# Interface mutations in a nanobody designed against a MAGI1 PDZ domain

The starting design was a 123-residue nanobody modelled against a PDZ domain of rat membrane-associated guanylate kinase, WW and PDZ domain-containing protein 1 (MAGI1). All structures and binding outcomes were computed; none was measured.

Target sequence: DIFLWRKETGFGFRILGGNEPGEPIYIGHIVPLGAADTDGRLRSGDELICVDGTPVIGKSHQLVVQLMQQAAKQGHVNLTVRR

Starting nanobody: QLQLVESGGGLVQAGGSLRLSCTASGFANTMGWFRQGPGKEREFVASISRSGGSTNYADSVKGRFTISRDNAKNTLYLQMNSLKSEDTAVYYCAAVTIRRPVSDFDYDVEVYWGKGTRVTVSS

This is the structural model for those sequences.
Amino acid sequence: DIFLWRKETGFGFRILGGNEPGEPIYIGHIVPLGAADTDGRLRSGDELICVDGTPVIGKSHQLVVQLMQQAAKQGHVNLTVRR
Amino acid sequence: QLQLVESGGGLVQAGGSLRLSCTASGFANTMGWFRQGPGKEREFVASISRSGGSTNYADSVKGRFTISRDNAKNTLYLQMNSLKSEDTAVYYCAAVTIRRPVSDFDYDVEVYWGKGTRVTVSS
């Protein structure tokens, strides 16, 4: 698990994929000096499999965006990724 | 085009101190420092929010380095104490500006880098 506090640039990474059935959801660009970058564990290309306890394998991009918006509201997020 | 100019690097004995400065030509949100040692990849050192209320440090420098900024002067500082030979590196200033929020968690940003200032720690 990767725990991140929300910072000035949000969580500091872009979410990609999940736009077609079966397409994985993965981590895109990591913003320098952002939350993900300063933590150092998250890598561009990591597959996102869980957000705050909710599995996202096989789910849509839209669902993941909604989960991340909720995480932004609470000010932190717990992510599970696989390479 | 935000420009960043580092200064304050030099040669220092192990156990000594240095203070780095980085002057920005204008407004920046998060600012911070990275470093690149001989034969190594660039690594994160420290970051600070615009307000100064949120700071982060790499584990290797925690307790020895202090990041700060003076927004009136558009200047970022890194106070480096208890220096070790492994702190030898070129230190780069970095700054992020937010162009607009895309969502509550995803921001459209620009990132700027300085040319670096060299720090050599002798034993």
């Amino acid at each position: 698990d990767i725990f991140l506090w929300r910072k000035e640039t949000g969580f500091g990474f872009r979410i990609l994929g999940g736009n077609e059935p079966g397409e994985p959801i993965y981590i895109g660009h990591i913003v320098p000096l952002g939350a993900a970058d300063t933590d150092g564990r998250l890598r561009s290309g990591d597959e996102l499999i869980c957000v705050d306890g909710t599995p996202v394998i096989g789910k849509s991009h839209q669902l993941v965006v909604q989960l991340m918006q909720q995480a932004a509201k609470q000010g932190h997020v717990n992510l599970t990724v696989r390479r | 085009q935000l420009q960043l100019v580092e200064s304050g690097g030099g040669l220092v004995q192990a156990g000594g101190s240095l203070r780095l400065s980085c002057t920005a030509s204008g407004f920046a949100n998060t600012m911070g420092w990275f470093r690149q040692g001989p034969g190594k990849e660039r690594e994160f050192v420290a970051s600070i929010s615009r307000s100064g209320g949120s700071t982060n440090y790499a584990d290797s420098v925690k307790g020895r380095f202090t990041i700060s900024r003076d927004n009136a002067k558009n200047t970022l500082y890194l106070q480096m104490n208890s220096l070790k030979s492994e702190d030898t590196a070129v230190y780069y200033c970095a700054a992020v500006t937010i162009r607009r929020p895309v969502s509550d968690f995803d921001y459209d940003v620009e990132v700027y880098w300085g040319k670096g200032t060299r720090v050599t720690v002798s034993s």

Numbering is sequential along each chain and follows no antibody scheme. The binder's Phe105 occupied a largely hydrophobic pocket formed by target Phe11, Ile15, Val65, Met68 and Gln69. Beside it, Asp106 paired with target Arg14, and Tyr107 lay against the target loop running from Arg6 to Gly12. Binder Phe34, Phe44 and Val96 gathered around target Leu33. Each variant was compared with the template, the best design up to that point.

## 1. V102R, Y107S and D108T

Binder Tyr107 had hydrogen-bonded to target Arg6 and rested on Thr9 and Gly10; the other two sites made no lasting contact. With these mutations, the complex was predicted to be less stable. Ser107 only grazed target Thr9, suggesting that serine was too small to replace the ring, even though binder Asp104 gained a salt bridge to Arg6.

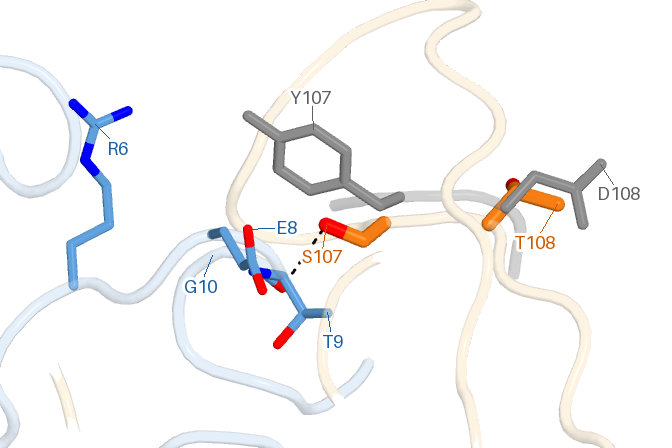
Y107S and D108T beside target Arg6, Thr9 and Gly10, with old side chains gray, new ones orange and target residues blue. These views use one predicted model apiece and draw its polar contacts as dashes; some don't hold up in repeat predictions, and the text doesn't count them.

## 2. G32I, F105R and V109I

Binder Gly32 had brushed target Leu33, Phe105 had filled the pocket, and Val109 had touched target Val31. Grafting these mutations onto the template greatly loosened its predicted grip. No reliable pose emerged. The cost of burying arginine among hydrophobic residues was a plausible, though unisolated, cause.

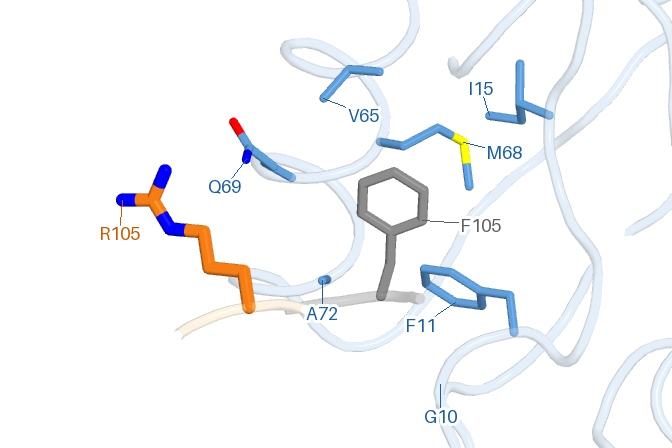
F105R, laid onto the earlier design's pose, near target Phe11, Ile15, Val65 and Met68.

## 3. G32M, S54Q and F105Y

Binder Gly32 had bordered target Leu33, Ser54 had hydrogen-bonded to target Lys7, and Phe105 had occupied the pocket. The computed effect on binding was strongly unfavorable, and the binder could not be placed with confidence. Crowding at position 32 or a hydroxyl in the pocket may have contributed.

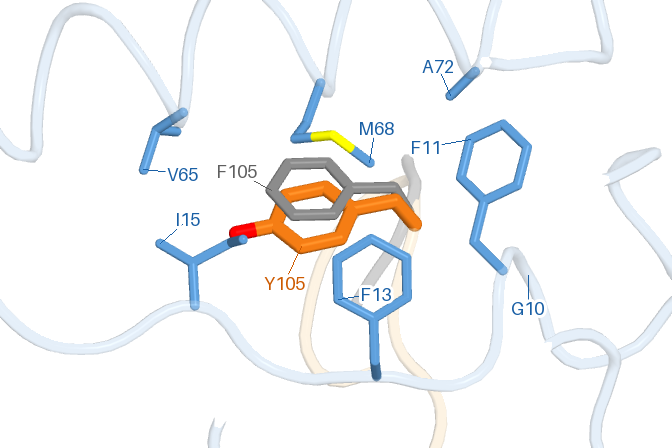
F105Y among target Phe11, Phe13, Ile15, Val65 and Met68.

## 4. T30V, I98V and E110A

Binder Thr30 had hydrogen-bonded to target Glu8 and touched Leu33, Ile98 had met target Thr9, and Glu110 had no steady partner. Predicted engagement of the target waned sharply. Val30 offered packing without hydrogen bonds, Val98 scarcely reached Thr9, and other contacts with target Lys7, Glu8 and Val31 disappeared. A cumulative loosening along the target loop seemed likely.

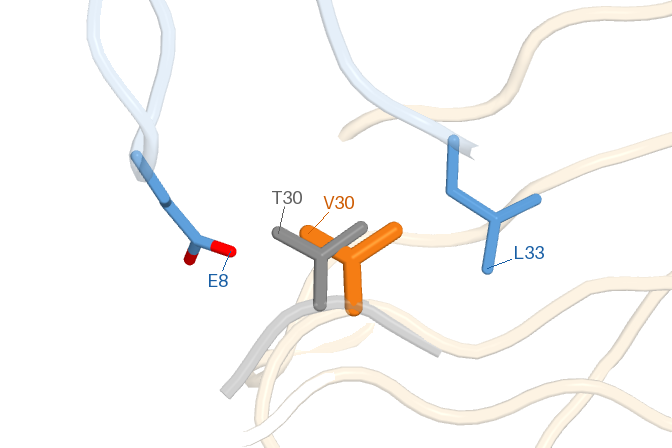
T30V beside target Glu8 and Leu33.

## 5. S47M, S49G and V96I

Binder Ser47 had skimmed target Leu33 and Thr38, while Ser49 and Val96 had rested on target Glu8 and Leu33, respectively. The predicted change in binding was a decrease. Met47 reached Thr38 and Ile96 retained Leu33, but Gly49 largely released Glu8, and binder Trp113 left target Pro32. With new hydrogen bonds forming elsewhere, the contacts gave no clear explanation.

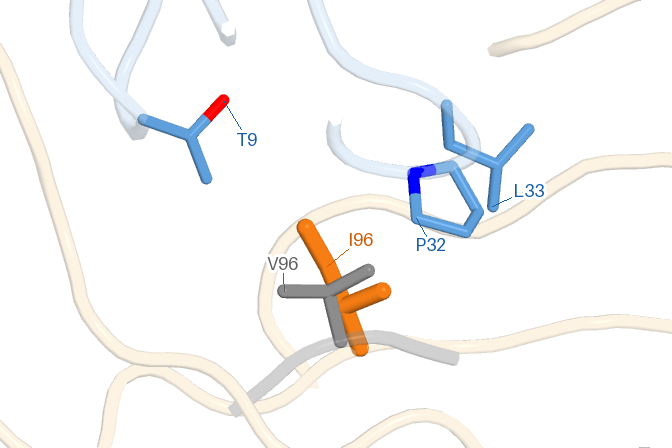
V96I beside target Thr9, Pro32 and Leu33.

## 6. I98V, D104Y and D106A

Binder Ile98 had touched target Thr9, Asp104 had made a backbone hydrogen bond with target Arg6, and Asp106 had paired with target Arg14. The variant was predicted to bind less tightly than the template. Tyr104 settled against target Gln69 and Ala72, which apparently did not compensate for the lost polar contacts and the shorter reach of Val98.

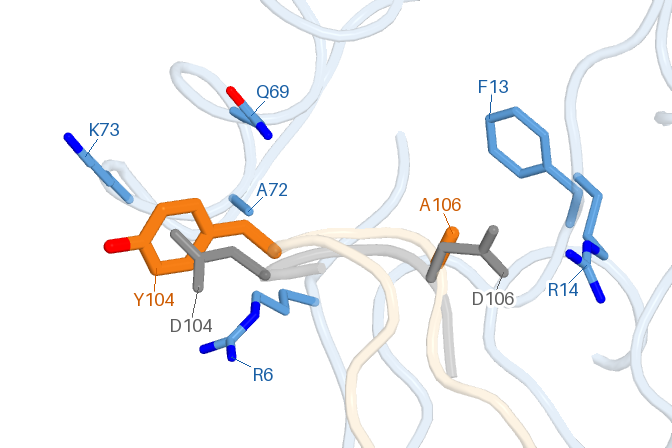
D104Y and D106A with target Arg6, Arg14, Gln69 and Ala72.

## 7. T30I, F105W and D106Y

Binder Thr30 had hydrogen-bonded to target Glu8, Phe105 had filled the pocket, and Asp106 had formed a salt bridge with target Arg14. With these mutations, the complex was expected to be more stable, and the variant became the template.

Trp105 kept most of the pocket packing and hydrogen-bonded to the backbone of target Phe11, Gly12 and Phe13. Tyr106 spread across target Phe13, Arg14, His29 and Val31, hydrogen-bonding to His29, while Ile30 lay against target Glu8 and Leu33. The broader aromatic surfaces and new bonds probably outweighed the lost polar contacts, although no mutation was tested alone.

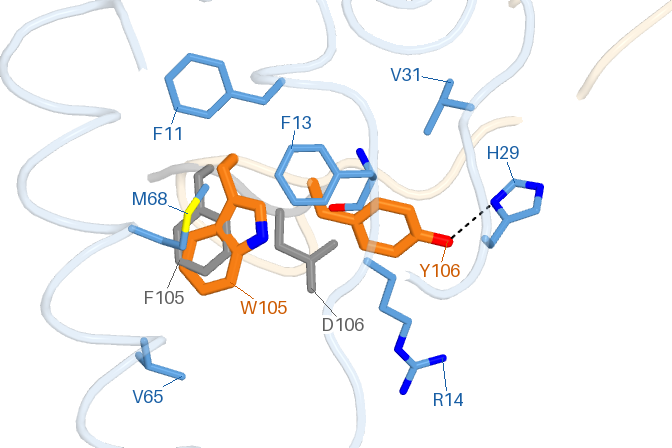
F105W and D106Y with target Phe11, Phe13, Arg14, His29 and Met68.

## 8. N29S, N56G and Y106D

Binder Asn29 had grazed target Glu8, Asn56 had touched target Thr38, and Tyr106 had covered the target strands around His29. Introducing these mutations greatly weakened the template's modelled hold. Ser29 bonded to Glu8, Gly56 lost contact, and Asp106 made only a salt bridge to target Arg14. Binder Trp105 also lost its bonds to target Gly12 and Phe13, suggesting that the tyrosine had helped seat its neighbor.

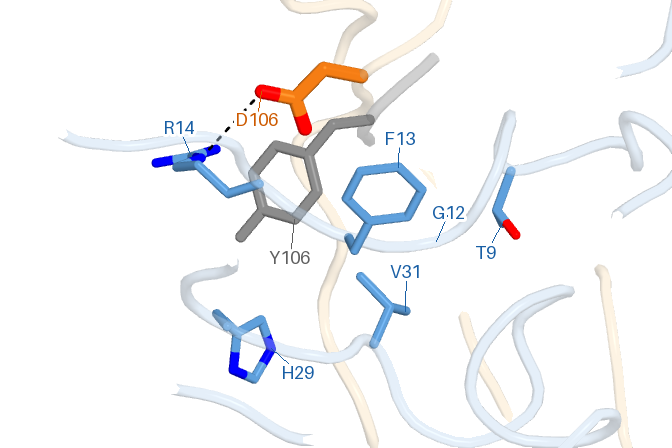
Y106D beside target Phe13, Arg14, His29 and Val31.

## 9. I30K, D104I and Y106T

Binder Ile30 had touched target Glu8 and Leu33, Asp104 had bonded with target Arg6, and Tyr106 had spanned the strands. The prediction for binding was strongly unfavorable, with no trustworthy pose. Threonine probably could not cover the surface that tyrosine had, though either accompanying mutation could have added to the loss.

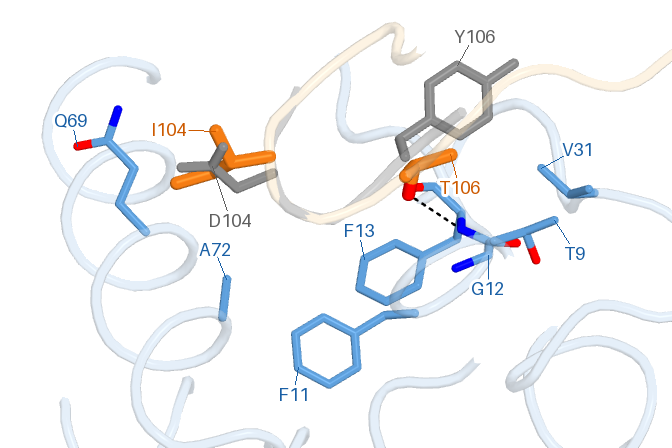
Y106T and D104I with target Phe13, Val31, Gln69 and Ala72.

## 10. I30A, W105Y and Y106D

Binder Ile30 had met target Glu8 and Leu33, while Trp105 and Tyr106 had held the pocket and adjoining strands. Computed engagement fell steeply. Ala30 made only a backbone hydrogen bond to Glu8. Tyr105 stayed in the pocket but lost target Val65, Gly12 and Phe13, and Asp106 retained only target Arg14. Reduced coverage by the smaller side chains was the likely cause.

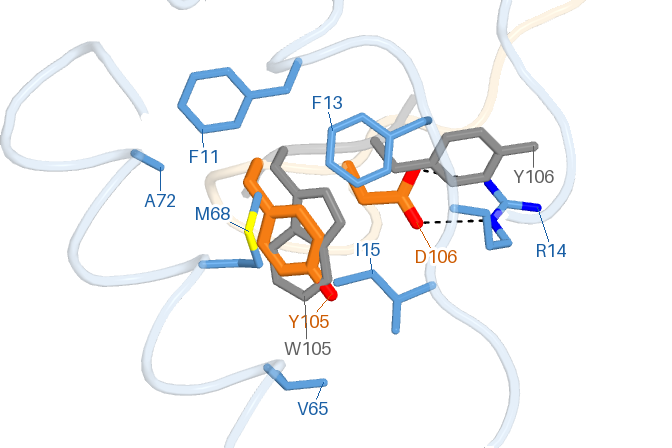
W105Y and Y106D with target Phe11, Arg14, Ile15, Val65 and Met68.

## 11. S49R, Y106F and Y107D

Binder Ser49 had hardly reached target Glu8, whereas Tyr106 and Tyr107 had combined packing with hydrogen bonds to target His29 and Arg6, respectively. Predicted binding showed a large decrease, and the binder's placement was uncertain. Losing the hydroxyl at 106, losing the ring at 107 or adding bulk at 49 could each have mattered.

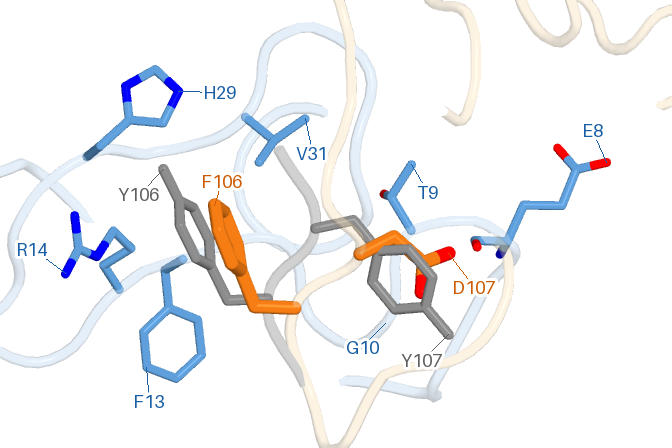
Y106F and Y107D with target Thr9, Gly10, Arg14 and His29.

## 12. I98L, D104N and Y107D

Binder Ile98, Asp104 and Tyr107 had together held the target loop at Arg6, Thr9 and Gly10. The variant was predicted to bind far less tightly than the template, and no dependable pose was found. As the least conservative mutation, Y107D was the natural suspect, since it replaced a ring with a negative charge near target Glu8.

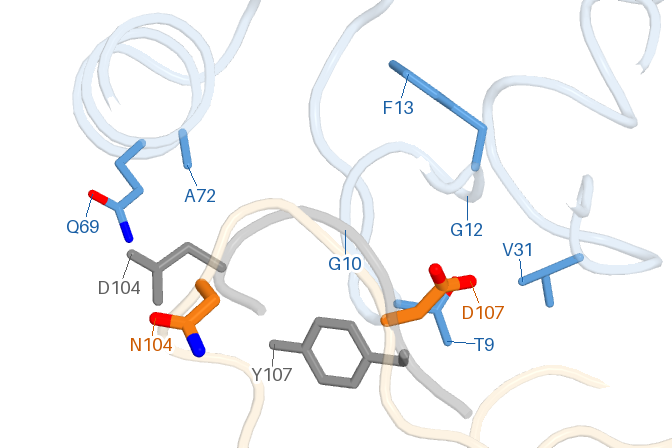
Y107D and D104N with target Thr9, Gly10, Gln69 and Ala72.

## 13. R50Y, P101K and V111D

Binder Arg50 had made a backbone hydrogen bond with target Glu8, Pro101 had no steady partner, and Val111 had touched target Pro32. With these mutations, the modelled complex was more stable, and all three were carried into the new template.

Tyr50 made no lasting contact, Lys101 lay near the like-charged target Arg6, and Asp111 remained on Pro32, none of which explained the gain. An indirect effect was possible: binder Phe34, Asn56 and Val96 acquired contacts with target Asp37, Lys7 and Pro32, respectively, although others were lost.

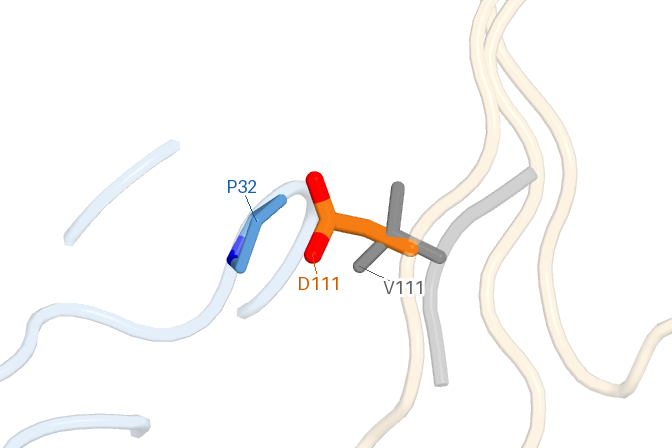
V111D beside target Pro32.

## 14. Y107M, V109W and D111S

Binder Tyr107 had covered target Thr9 and Gly10, while Val109 and Asp111 had met target Val31 and Pro32, respectively. Grafting on these mutations greatly loosened the predicted grip. Trp109 reached both Val31 and Pro32, and Ser111 retained Pro32. However, Met107 lost Gly10 and binder Tyr106 lost its bond to target His29, so the missing ring or the added bulk may have unsettled the binder's loop.

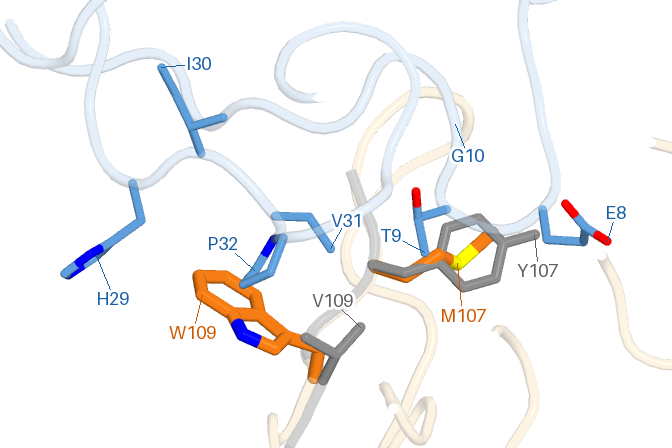
Y107M and V109W with target Thr9, Gly10, His29, Val31 and Pro32.

## 15. Y50R, Y106D and D111V

These mutations restored starting residues. Binder Tyr50 had lacked a partner, Tyr106 had covered the strands, and Asp111 had touched target Pro32. The computed effect was strongly unfavorable. Arg50 regained target Glu8, Val111 kept Pro32, and Asp106 engaged only target Arg14. Binder Trp105 again lost its bond to target Gly12, consistent with a supporting role for Tyr106, though the other reversions may have contributed.

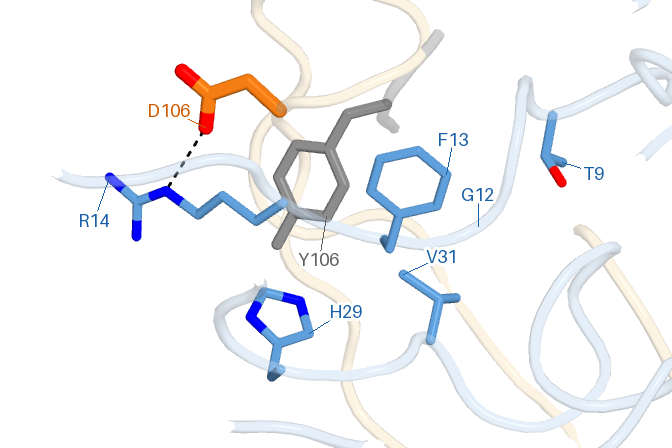
Y106D with target Gly12, Phe13, Arg14 and His29.

## 16. K101E, W105L and Y106N

Binder Lys101 had sat near target Arg6, Trp105 in the pocket and Tyr106 on the strands. Predicted engagement dropped sharply, leaving no credible pose. Any relief of charge repulsion at 101 was presumably overwhelmed by the removal of both aromatic side chains.

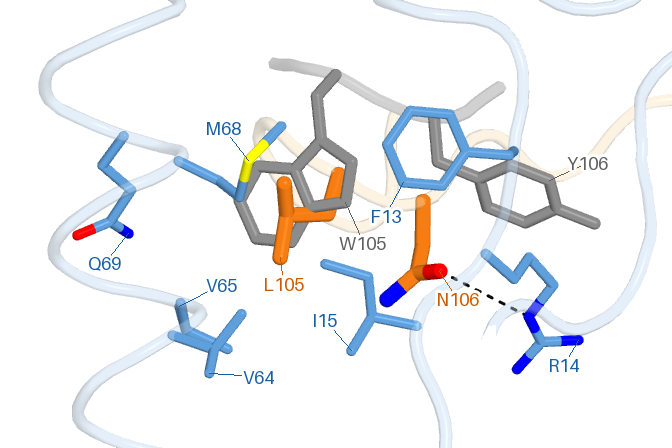
W105L and Y106N with target Phe13, Arg14, Val65 and Met68.

## 17. N56D, I98L and Y107V

Binder Asn56 had hydrogen-bonded to target Lys7, Ile98 had touched target Thr9, and Tyr107 had covered target Thr9 and Gly10. Computed binding decreased. Asp56 formed a salt bridge with Lys7, and Val107 made a backbone hydrogen bond with Thr9. These gains apparently failed to offset the loss of Gly10 packing, the fainter contact of Leu98 and the broken bond between binder Tyr106 and target His29.

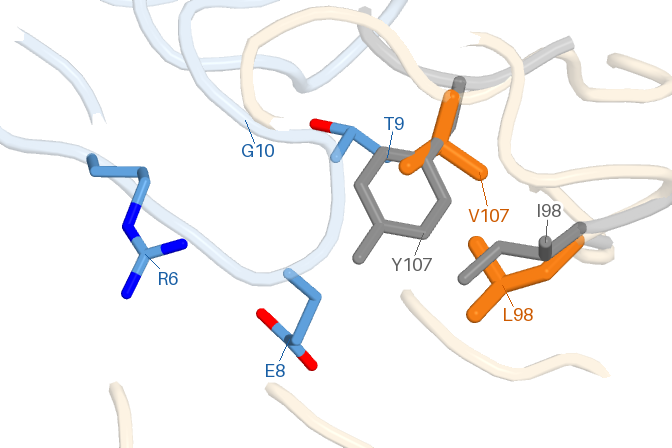
Y107V and I98L with target Arg6, Thr9 and Gly10.

## 18. V96F, W105S and Y107Q

Binder Val96 had rested on target Pro32 and Leu33, Trp105 had filled the pocket, and Tyr107 had lain on target Thr9 and Gly10. The variant was predicted to bind far less tightly than the template and could not be positioned reliably. Serine probably left the pocket underfilled, and the other mutations may have compounded the loss.

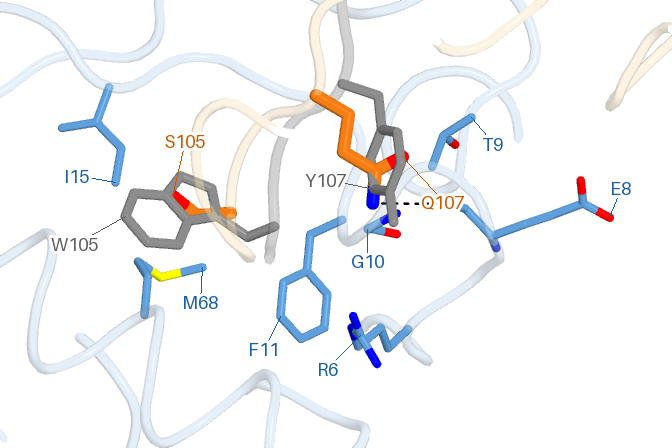
W105S and Y107Q with target Thr9, Gly10, Phe11, Ile15 and Met68.

## The final design and what the predictions favored

Variant 13 was the best overall, carrying T30I, R50Y, P101K, F105W, D106Y and V111D. Its predicted binding was far better than that of the starting design.

Final sequence: QLQLVESGGGLVQAGGSLRLSCTASGFANIMGWFRQGPGKEREFVASISYSGGSTNYADSVKGRFTISRDNAKNTLYLQMNSLKSEDTAVYYCAAVTIRRKVSDWYYDVEDYWGKGTRVTVSS

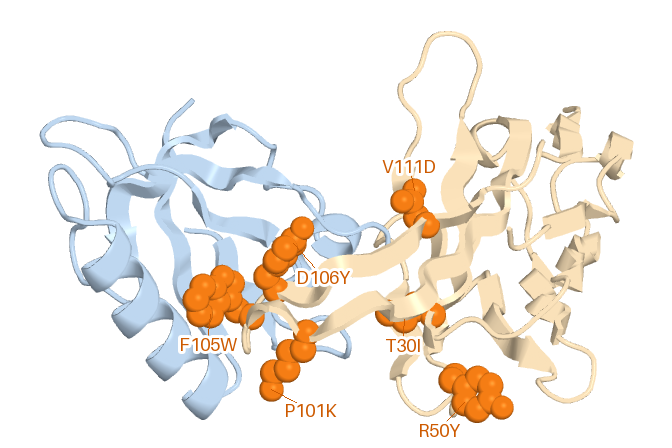
The final complex, with the target pale blue, the binder pale orange and side chains that differ from the start as orange spheres.

The predictions favored an aromatic run at binder positions 105 to 107. Tryptophan at 105 filled the hydrophobic pocket while its backbone bonded to target Phe11 and Gly12. Tyrosine at 106 covered target Phe13, Arg14 and Val31 and bonded to His29, and tyrosine at 107 lay over target Thr9 and Gly10.

Around this core, the best design had hydrophobic residues at binder positions 30, 34, 44, 96 and 109 against target Val31 to Leu33. Binder Asn56, Ile98 and Asp104 held target Lys7, Thr9 and Arg6, respectively. The gain that accompanied Tyr50, Lys101 and Asp111 remained unexplained.

Because mutations always came in groups, these preferences were inferences. Even so, every variant that replaced Trp105, Tyr106 or Tyr107 fared worse. The predictions argued against small or charged residues in the pocket, and against trading broad aromatic contact for a lone salt bridge.